A two-helix minibinder against an ECF sigma factor

The target was an ECF-subfamily sigma-24 subunit of RNA polymerase from Bacteroidota: MIDHLKYEIAFNRNENAFHQLFVKVHSSLLKFCLIYINDKSLSEEIVSDVMLNLWLMEERLGEIENLKSYLFRSVKNRAINYLTNIRKFTEWDIDNISLVHSIDNYSPEFISIEKEYLKEVLKKIEALPPQCQLVFKLIREYGLSYKQVSEILDISPKTVDRHLQIAMQKLSEIFQHKRKK

The starting design was a 64-residue minibinder: SKSIEEMTIEELNEIIDSATASLIVKVGRLEKIGENEKAKEVKKVIRILNKSRENYKKTYKEKQ

Co-folded model of the target and the binder:
């Protein structure tokens, strides 16, 4: 599906295929960028730049095997580069980015949880190690595979599984505790 | 995530408006530094997004 859109953009310069791809990935890329850059306007600029560059690659776009991984990795790299250039973030701060400032990033449709539990879910996710939070969002909210997340974050698939298991364990505690009370 | 076929017109407009606003700013920056050929390519992307929105509205109406 996405591979067909890639082919049409790269080799046929299909404008409708570019539009379809743009709309399909935009919200996920923007939400992902907001994890690093808590500024919607700047995050939109980063995502728009990534998509513009994809159009400008022309036939070189066809050489990319996993387009979704490429797009998310491109957003991450641009966001990290911005953070590094403002000298506000050290290497330690980047590795420990918190999701606490991005509550609006959670969609109730993504997590089928009643409104009264949403605040507890968000608090538990905020208490997770930053990498666990990232892995959880990429897999559960954005629908990426273990392989794609491994490529985006430069970690092994085994590490991806471990982070996801930690996140799921913490969330299951909310539901089990609630039912026992 | 929703497929394009399940996306509301309001969701589509929000995505396109937000993206085109950012790209319009980029056009202005490129023209200010003399990168007029790059600015033309950005304008083409803006046109693509705006034209395809009209096609989506037609498709959405026909599915009703």
């Amino acid at each position: 599906m996405i591979d067909h859109l890639k082919y049409e953009i790269a080799f046929n310069r299909n404008e409708n295929a570019f539009h379809q791809l743009f709309v399909k990935v935009h919200s996920s890329l923007l939400k992902f960028c907001l994890i690093y850059i808590n500024d919607k306007s700047l995050s939109e600029e980063i995502v728009s730049d990534v998509m513009l560059n994809l159009w400008l690659m022309e036939e070189r776009l066809g050489e990319i095997e996993n387009l979704k991984s490429y797009l998310f990795r491109s957003v991450k790299n641009r966001a990290i580069n911005y953070l590094t250039n403002i000298r506000k973030f050290t290497e330690w701060d980047i590795d420990n980015i918190s999701l606490v400032h991005s509550i609006d990033n959670y969609s109730p449709e993504f997590i089928s949880i009643e409104k009264e539990y949403l605040k507890e879910v968000l608090k538990k996710i905020e208490a997770l190690p930053p990498q666990c939070q990232l892995v959880f969002k990429l897999i559960r909210e954005y629908g990426l595979s273990y392989k794609q997340v491994s490529e985006i974050l430069d970690i092994s698939p085994k590490t991806v599984d471990r982070h996801l298991q930690i996140a799921m364990q913490k969330l299951s505690e909310i539901f089990q505790h609630k039912r026992k009370k | 995530s929703k497929s394009i076929e399940e996306m509301t017109i309001e969701e589509l407009n929000e995505i396109i408006d937000s993206a085109t606003a950012s790209l319009i700013v980029k056009v202005g920056r490129l023209e200010k530094i003399g990168e007029n050929e790059k600015a033309k390519e950005v304008k083409k992307v803006i046109r693509i997004l705006n034209k395809s929105r009209e096609n989506y509205k037609k498709t959405y109406k026909e599915k009703q």

The site lay on target helices, where the nonpolar Phe18, Phe22, Val23, Leu52, Trp55 and Leu56 adjoined His19, His26, Ser48 and the acidic Glu44, Glu45 and Asp49. The binder covered it with an N-terminal loop and two helices. All structures and outcomes described here were predicted by computation, and none was checked by experiment. Each mutant was made from, and compared with, the best design so far, called the parent.

The first mutant combined Ile15Arg in helix 1 with Val42Tyr in helix 2. Ile15 had rested against target Phe22 and His26, and Val42 against target Leu52. The pair was predicted to be deleterious, and no reliable binding geometry emerged. A charge beside an aromatic patch, or a bulky ring replacing valine, may have disturbed the packing.

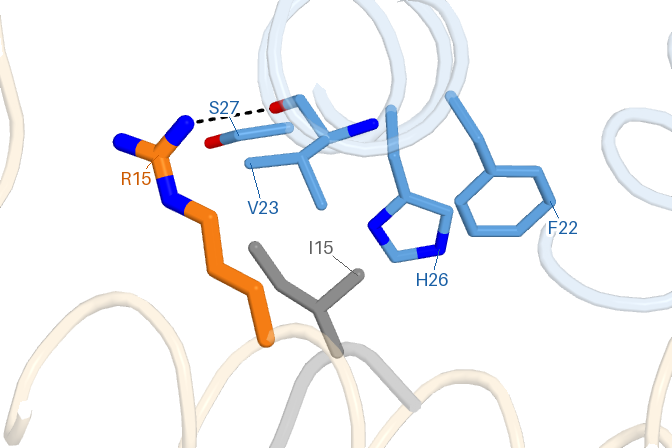
Ile15Arg is shown with the old side chain in gray, the new one in orange, and target Phe22, Val23, His26 and Ser27 in blue. Dashes in these pictures mark polar contacts in a single prediction; the description keeps to bonds found in a majority of the models.

Ile16Leu and Arg29Glu both lay in helix 1. Ile16 had grazed target His19 and Val23, while Arg29 had formed a salt bridge with target Glu45. This mutant was also predicted to be deleterious, and its placement was uncertain. Setting one carboxylate opposite another plausibly turned attraction into repulsion, although the leucine may have contributed.

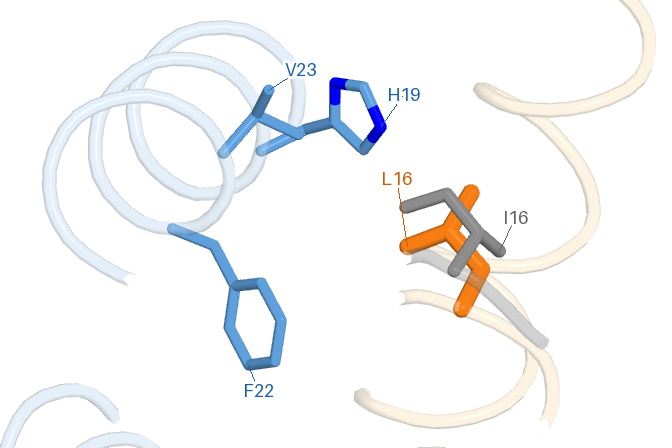
Ile16Leu is shown beside target His19, Phe22 and Val23.

Arg29Ala removed the same bridging side chain, accompanied by Glu14Met at a helix 1 position that had brushed target Lys40. The predicted effect was deleterious, with no well-defined complex. Since alanine carries no charge, simple loss of the bridge to target Glu45 could have accounted for both results at position 29.

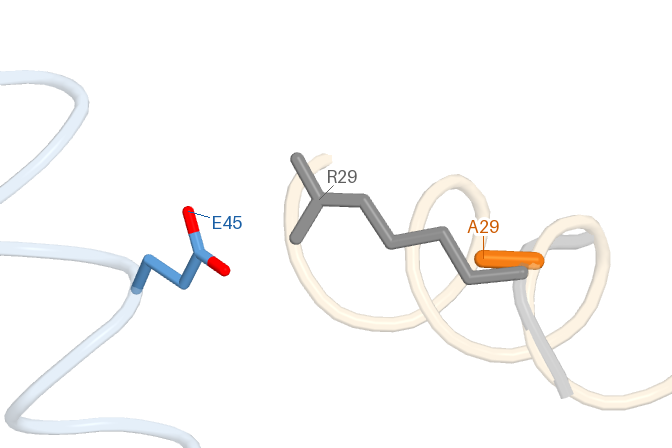
Arg29Ala is shown near target Glu45, with the mutant overlaid on the parent's pose.

Glu14Pro altered that lightly contacting glutamate again, and Ser18Val replaced a serine one turn along that had lain against target Glu44 and hydrogen-bonded to it. Together they were predicted to be deleterious. The binder could not be placed reliably, perhaps because proline interrupts helical hydrogen bonding, or because valine offers no hydroxyl to a carboxylate.

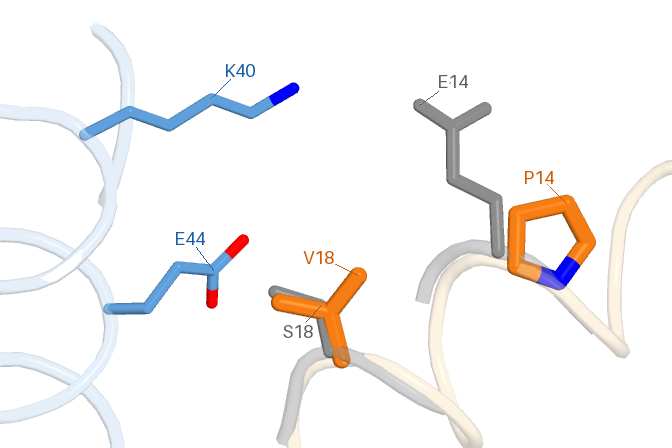
Ser18Val and Glu14Pro are shown with target Lys40 and Glu44.

Ile16Leu, at the light contact with target His19 and Val23, was next paired with Ala19Glu in the same helix. Ala19 had sat against target Phe22. The combination was predicted to be deleterious and left the binding mode unresolved. A long, charged side chain probably suited the space of a methyl group poorly.

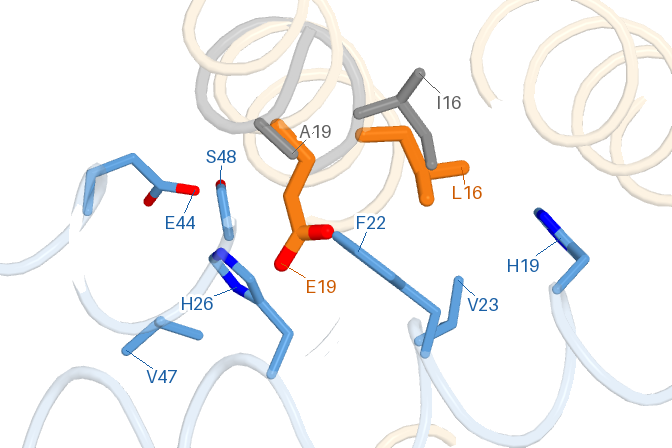
Ala19Glu and Ile16Leu are overlaid on the parent's pose, among target residues including His19, Phe22, His26 and Glu44.

Ser22Ala and Ser52His changed one serine in each helix. Ser22 had made only glancing contact with target Glu44, Glu45 and Ser48, whereas Ser52 had leaned on target His19. These swaps were predicted to be strongly beneficial, and the mutant became the parent. Ala22 now nestled against target Glu44 and Glu45, and His52 hydrogen-bonded to target His19. Binder Leu49 also gained contact with target Phe18 and a backbone hydrogen bond to target His19. Alanine may have steadied helix 1 while histidine helped seat helix 2, but their contributions could not be separated.

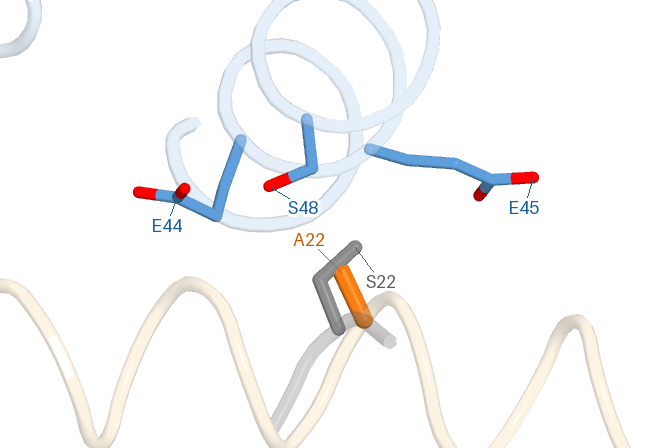
Ser22Ala is shown facing target Glu44, Glu45 and Ser48.

Ser1Asp and Ile4Pro fell in the N-terminal loop. In the parent, Ser1 had no persistent partner and Ile4 only skimmed target Lys24. The mutant was predicted to be beneficial, and both swaps were carried forward. Asp1 formed a salt bridge with target Lys68, and Pro4 settled on target Gln20 and Val23. The added ion pair, the stiffer proline backbone, or both may have held the loop against the target.

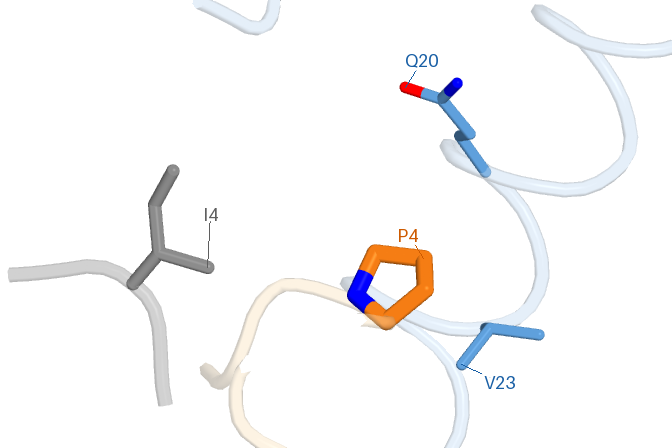
Ile4Pro is shown with target Gln20 and Val23, with the old binder overlaid on the new pose.

Ile24Ser changed a helix 1 residue without lasting target contact, and Glu41Gln a helix 2 residue that had touched target Leu56. Predicted to be beneficial, this mutant became the parent in turn. Ser24 remained unengaged, Gln41 kept the contact with target Leu56, and binder His52 lost its packing against target His19. These contacts did not explain the gain, though a neutral amide might have suited the neighboring leucine better than a charge.

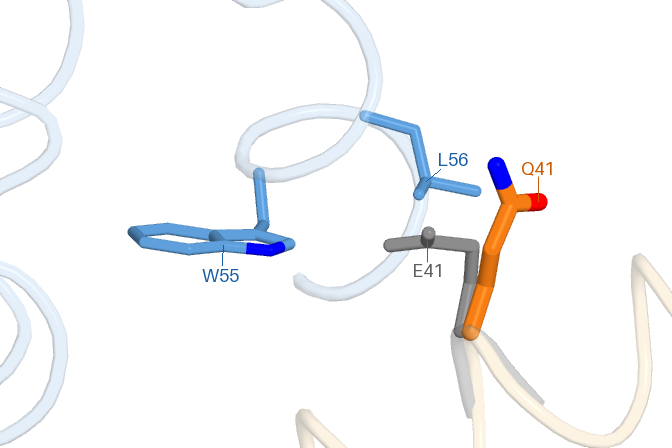
Glu41Gln is shown beside target Trp55 and Leu56.

Ala19Thr enlarged the residue facing target Phe22, while Glu37Lys reversed a helix 2 charge that had no steady target partner. The prediction was strongly deleterious. Thr19 kept its contact and added a hydrogen bond to target His26, and Lys37 stayed free. Binder Ile15 gained packing with target Phe22, as did binder His52 with target Glu15 and Asn16. However, the hydrogen bonds from Ser18 to target Glu44 and from the Leu49 backbone to target His19 disappeared. The branched threonine may have shifted the binder, making new contacts at the expense of more useful ones.

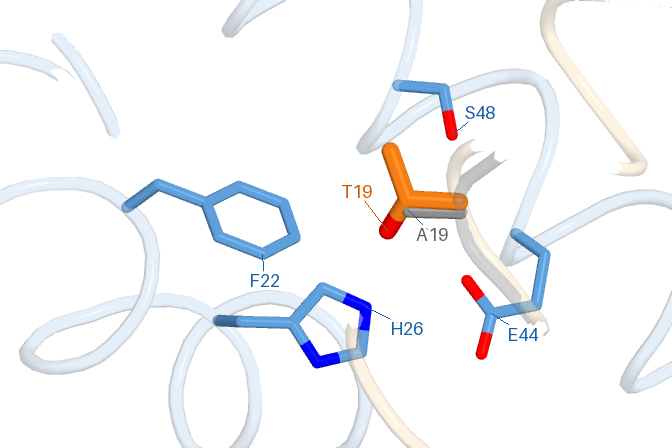
Ala19Thr is shown among target Phe22, His26, Glu44 and Ser48.

The same Ala19Thr swap was then combined with Val27Thr, at a helix 1 position lacking regular target contact. This pairing too was predicted to be strongly deleterious. Thr27 remained uninvolved, and Thr19 still met target Phe22, now joined by binder Ile15 and Ile16, while His52 reached target Glu15. Meanwhile Pro4 came away from target Gln20 and Val23, and Leu12 from target Val23. Taken with Ala19Glu, these results suggested little room at position 19, although no mutant changed it alone.

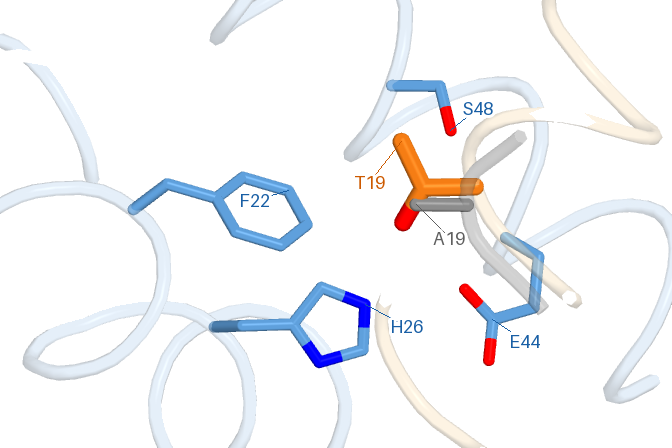
Ala19Thr is shown in this mutant with target Phe22, His26, Glu44 and Ser48.

Ile15Tyr and Leu23Ser replaced two aliphatic residues of helix 1, which in the parent lay against target His26 and Ser48, respectively. A strongly deleterious effect was predicted, without a dependable structure of the complex. Tyrosine, like arginine earlier, may have been too large for position 15, and serine may have left a gap at 23.

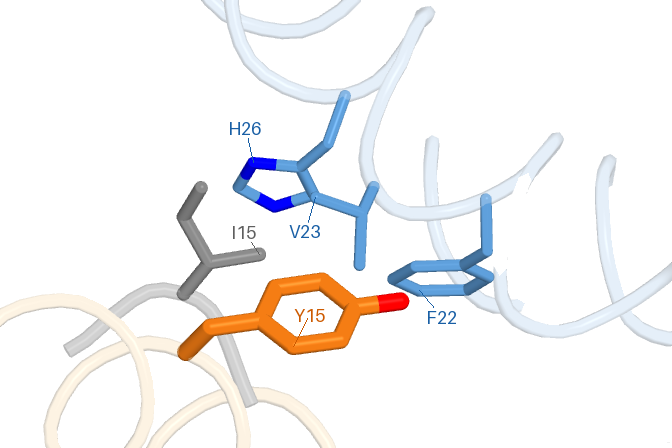
Ile15Tyr is overlaid on the parent's pose near target Phe22, Val23 and His26.

Ser18Gln and Leu23Lys exchanged the hydroxyl bonded to target Glu44 and the leucine covering target Ser48. The mutant was predicted to be strongly deleterious and had no clear docking position. Glutamine can donate hydrogen bonds, but it may have been too long here, and lysine may have buried a charge despite the acidic residues nearby.

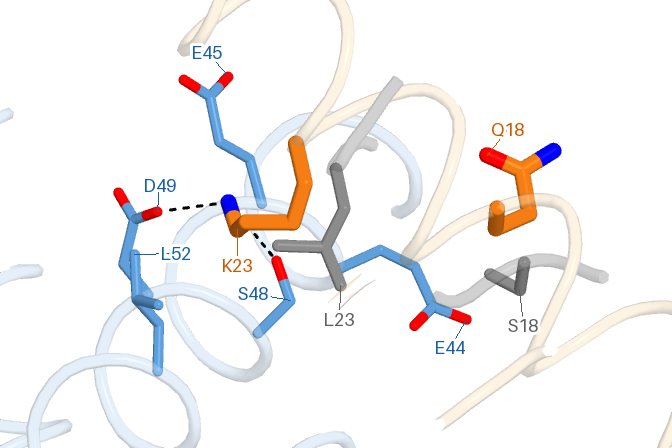
Leu23Lys and Ser18Gln are shown with target Glu44, Glu45, Ser48, Asp49 and Leu52.

Arg29Phe replaced the partner of target Glu45, and Ile48Thr changed a helix 2 residue that had lain across target Glu15 and Trp55. The swaps were predicted to be strongly deleterious, and new contacts could not be assigned with confidence. Loss of the salt bridge again offered an explanation, as did poorer coverage of the tryptophan by a smaller, polar residue.

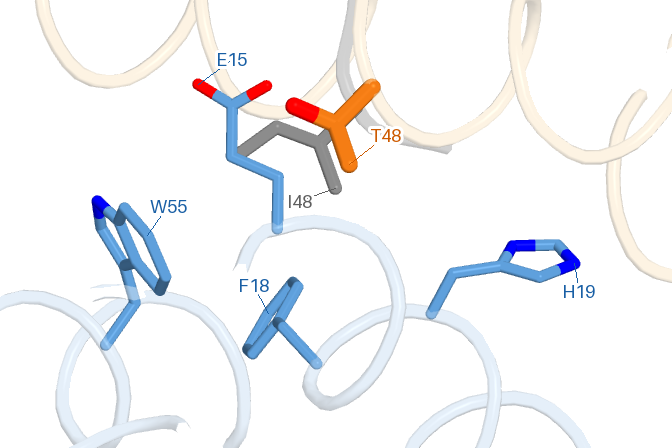
Ile48Thr is shown with target Glu15, Phe18, His19 and Trp55.

Leu23Val shortened the side chain over target Ser48, while Gln41Arg lengthened the one beside target Leu56. The result was predicted to be strongly deleterious. Val23 scarcely reached target Ser48, although Arg41 kept its contact and binder Ser3 gained a hydrogen bond to target Lys24. Looser packing at 23 was a likely cause, and the return of a charge at 41 may have added to it.

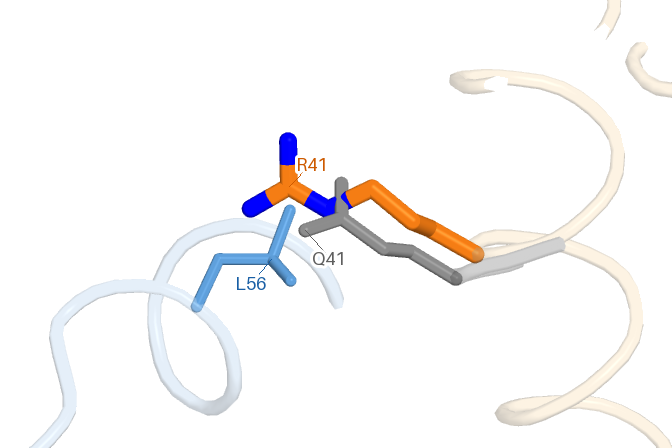
Gln41Arg is shown next to target Leu56.

Ser18Val, at the hydrogen bond to target Glu44, was tried with Lys26Arg in the same helix. Lys26 had formed a salt bridge with target Asp49 while lying along target Leu52. This combination was predicted to be strongly deleterious and gave no trustworthy binding mode. The missing hydroxyl could have sufficed, though arginine's broader tip may also have fitted less well despite keeping the charge.

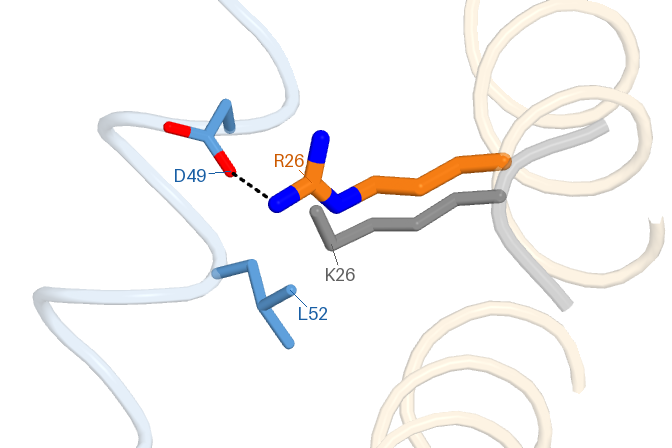
Lys26Arg is shown with target Asp49 and Leu52.

Leu23Met and Lys26Leu altered adjacent helical turns, the first touching target Ser48 and the second target Asp49 and Leu52. They were predicted to be strongly deleterious, and the binder's position remained uncertain. Leucine could not preserve the salt bridge, and flexible methionine may have reproduced the shape of Leu23 poorly.

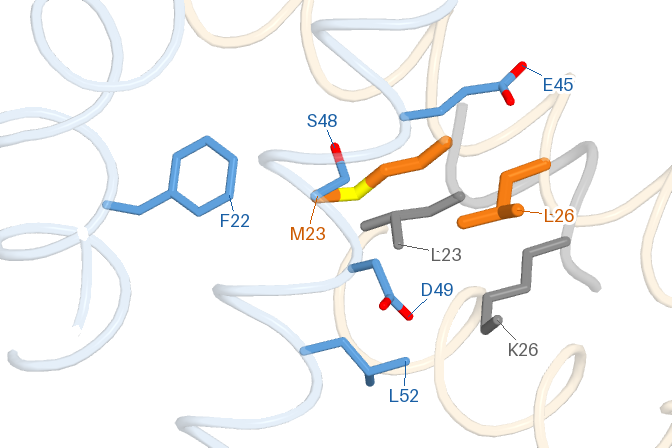
Leu23Met and Lys26Leu are shown with target Phe22, Glu45, Ser48, Asp49 and Leu52.

The best design overall carried Ser1Asp, Ile4Pro, Ser22Ala, Ile24Ser, Glu41Gln and Ser52His. Together these were predicted to be strongly beneficial relative to the start, and the interface was modelled with confidence.

Its sequence was: DKSPEEMTIEELNEIIDSATAALSVKVGRLEKIGENEKAKQVKKVIRILNKHRENYKKTYKEKQ

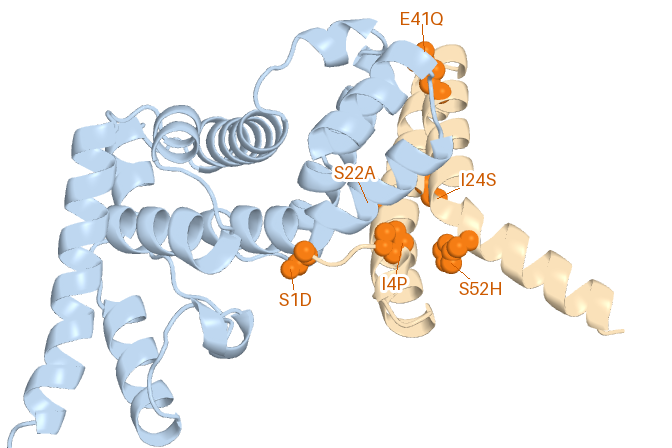
The final complex is shown with the target in pale blue, the binder in pale orange, and side chains differing from the start as orange spheres.

The predictions favored a binder that covered the target's nonpolar surface with aliphatic side chains. Pro4, Met7 and Leu12 gathered around target Val23, while Val42, Val45, Ile48 and Leu49 covered target Phe18, Phe22, Leu52 and Trp55. Along helix 1, they favored small alanines at 19 and 22, isoleucine at 15 against target His26, and leucine at 23 against target Ser48. The target's Glu44, Asp49 and Glu45 were matched by binder Ser18, Lys26 and Arg29, respectively, and neutral Gln41 lay beside target Leu56. Binder Asp1 and His52 arrived in beneficial pairs, but neither was among the final model's main contacts.

Because every swap had a companion, preferences at single positions remained inferences. Within that limit, the predictions argued against enlarging binder residues 15 or 19, replacing Leu23, or giving up the hydroxyl at 18 and the positive charges at 26 and 29.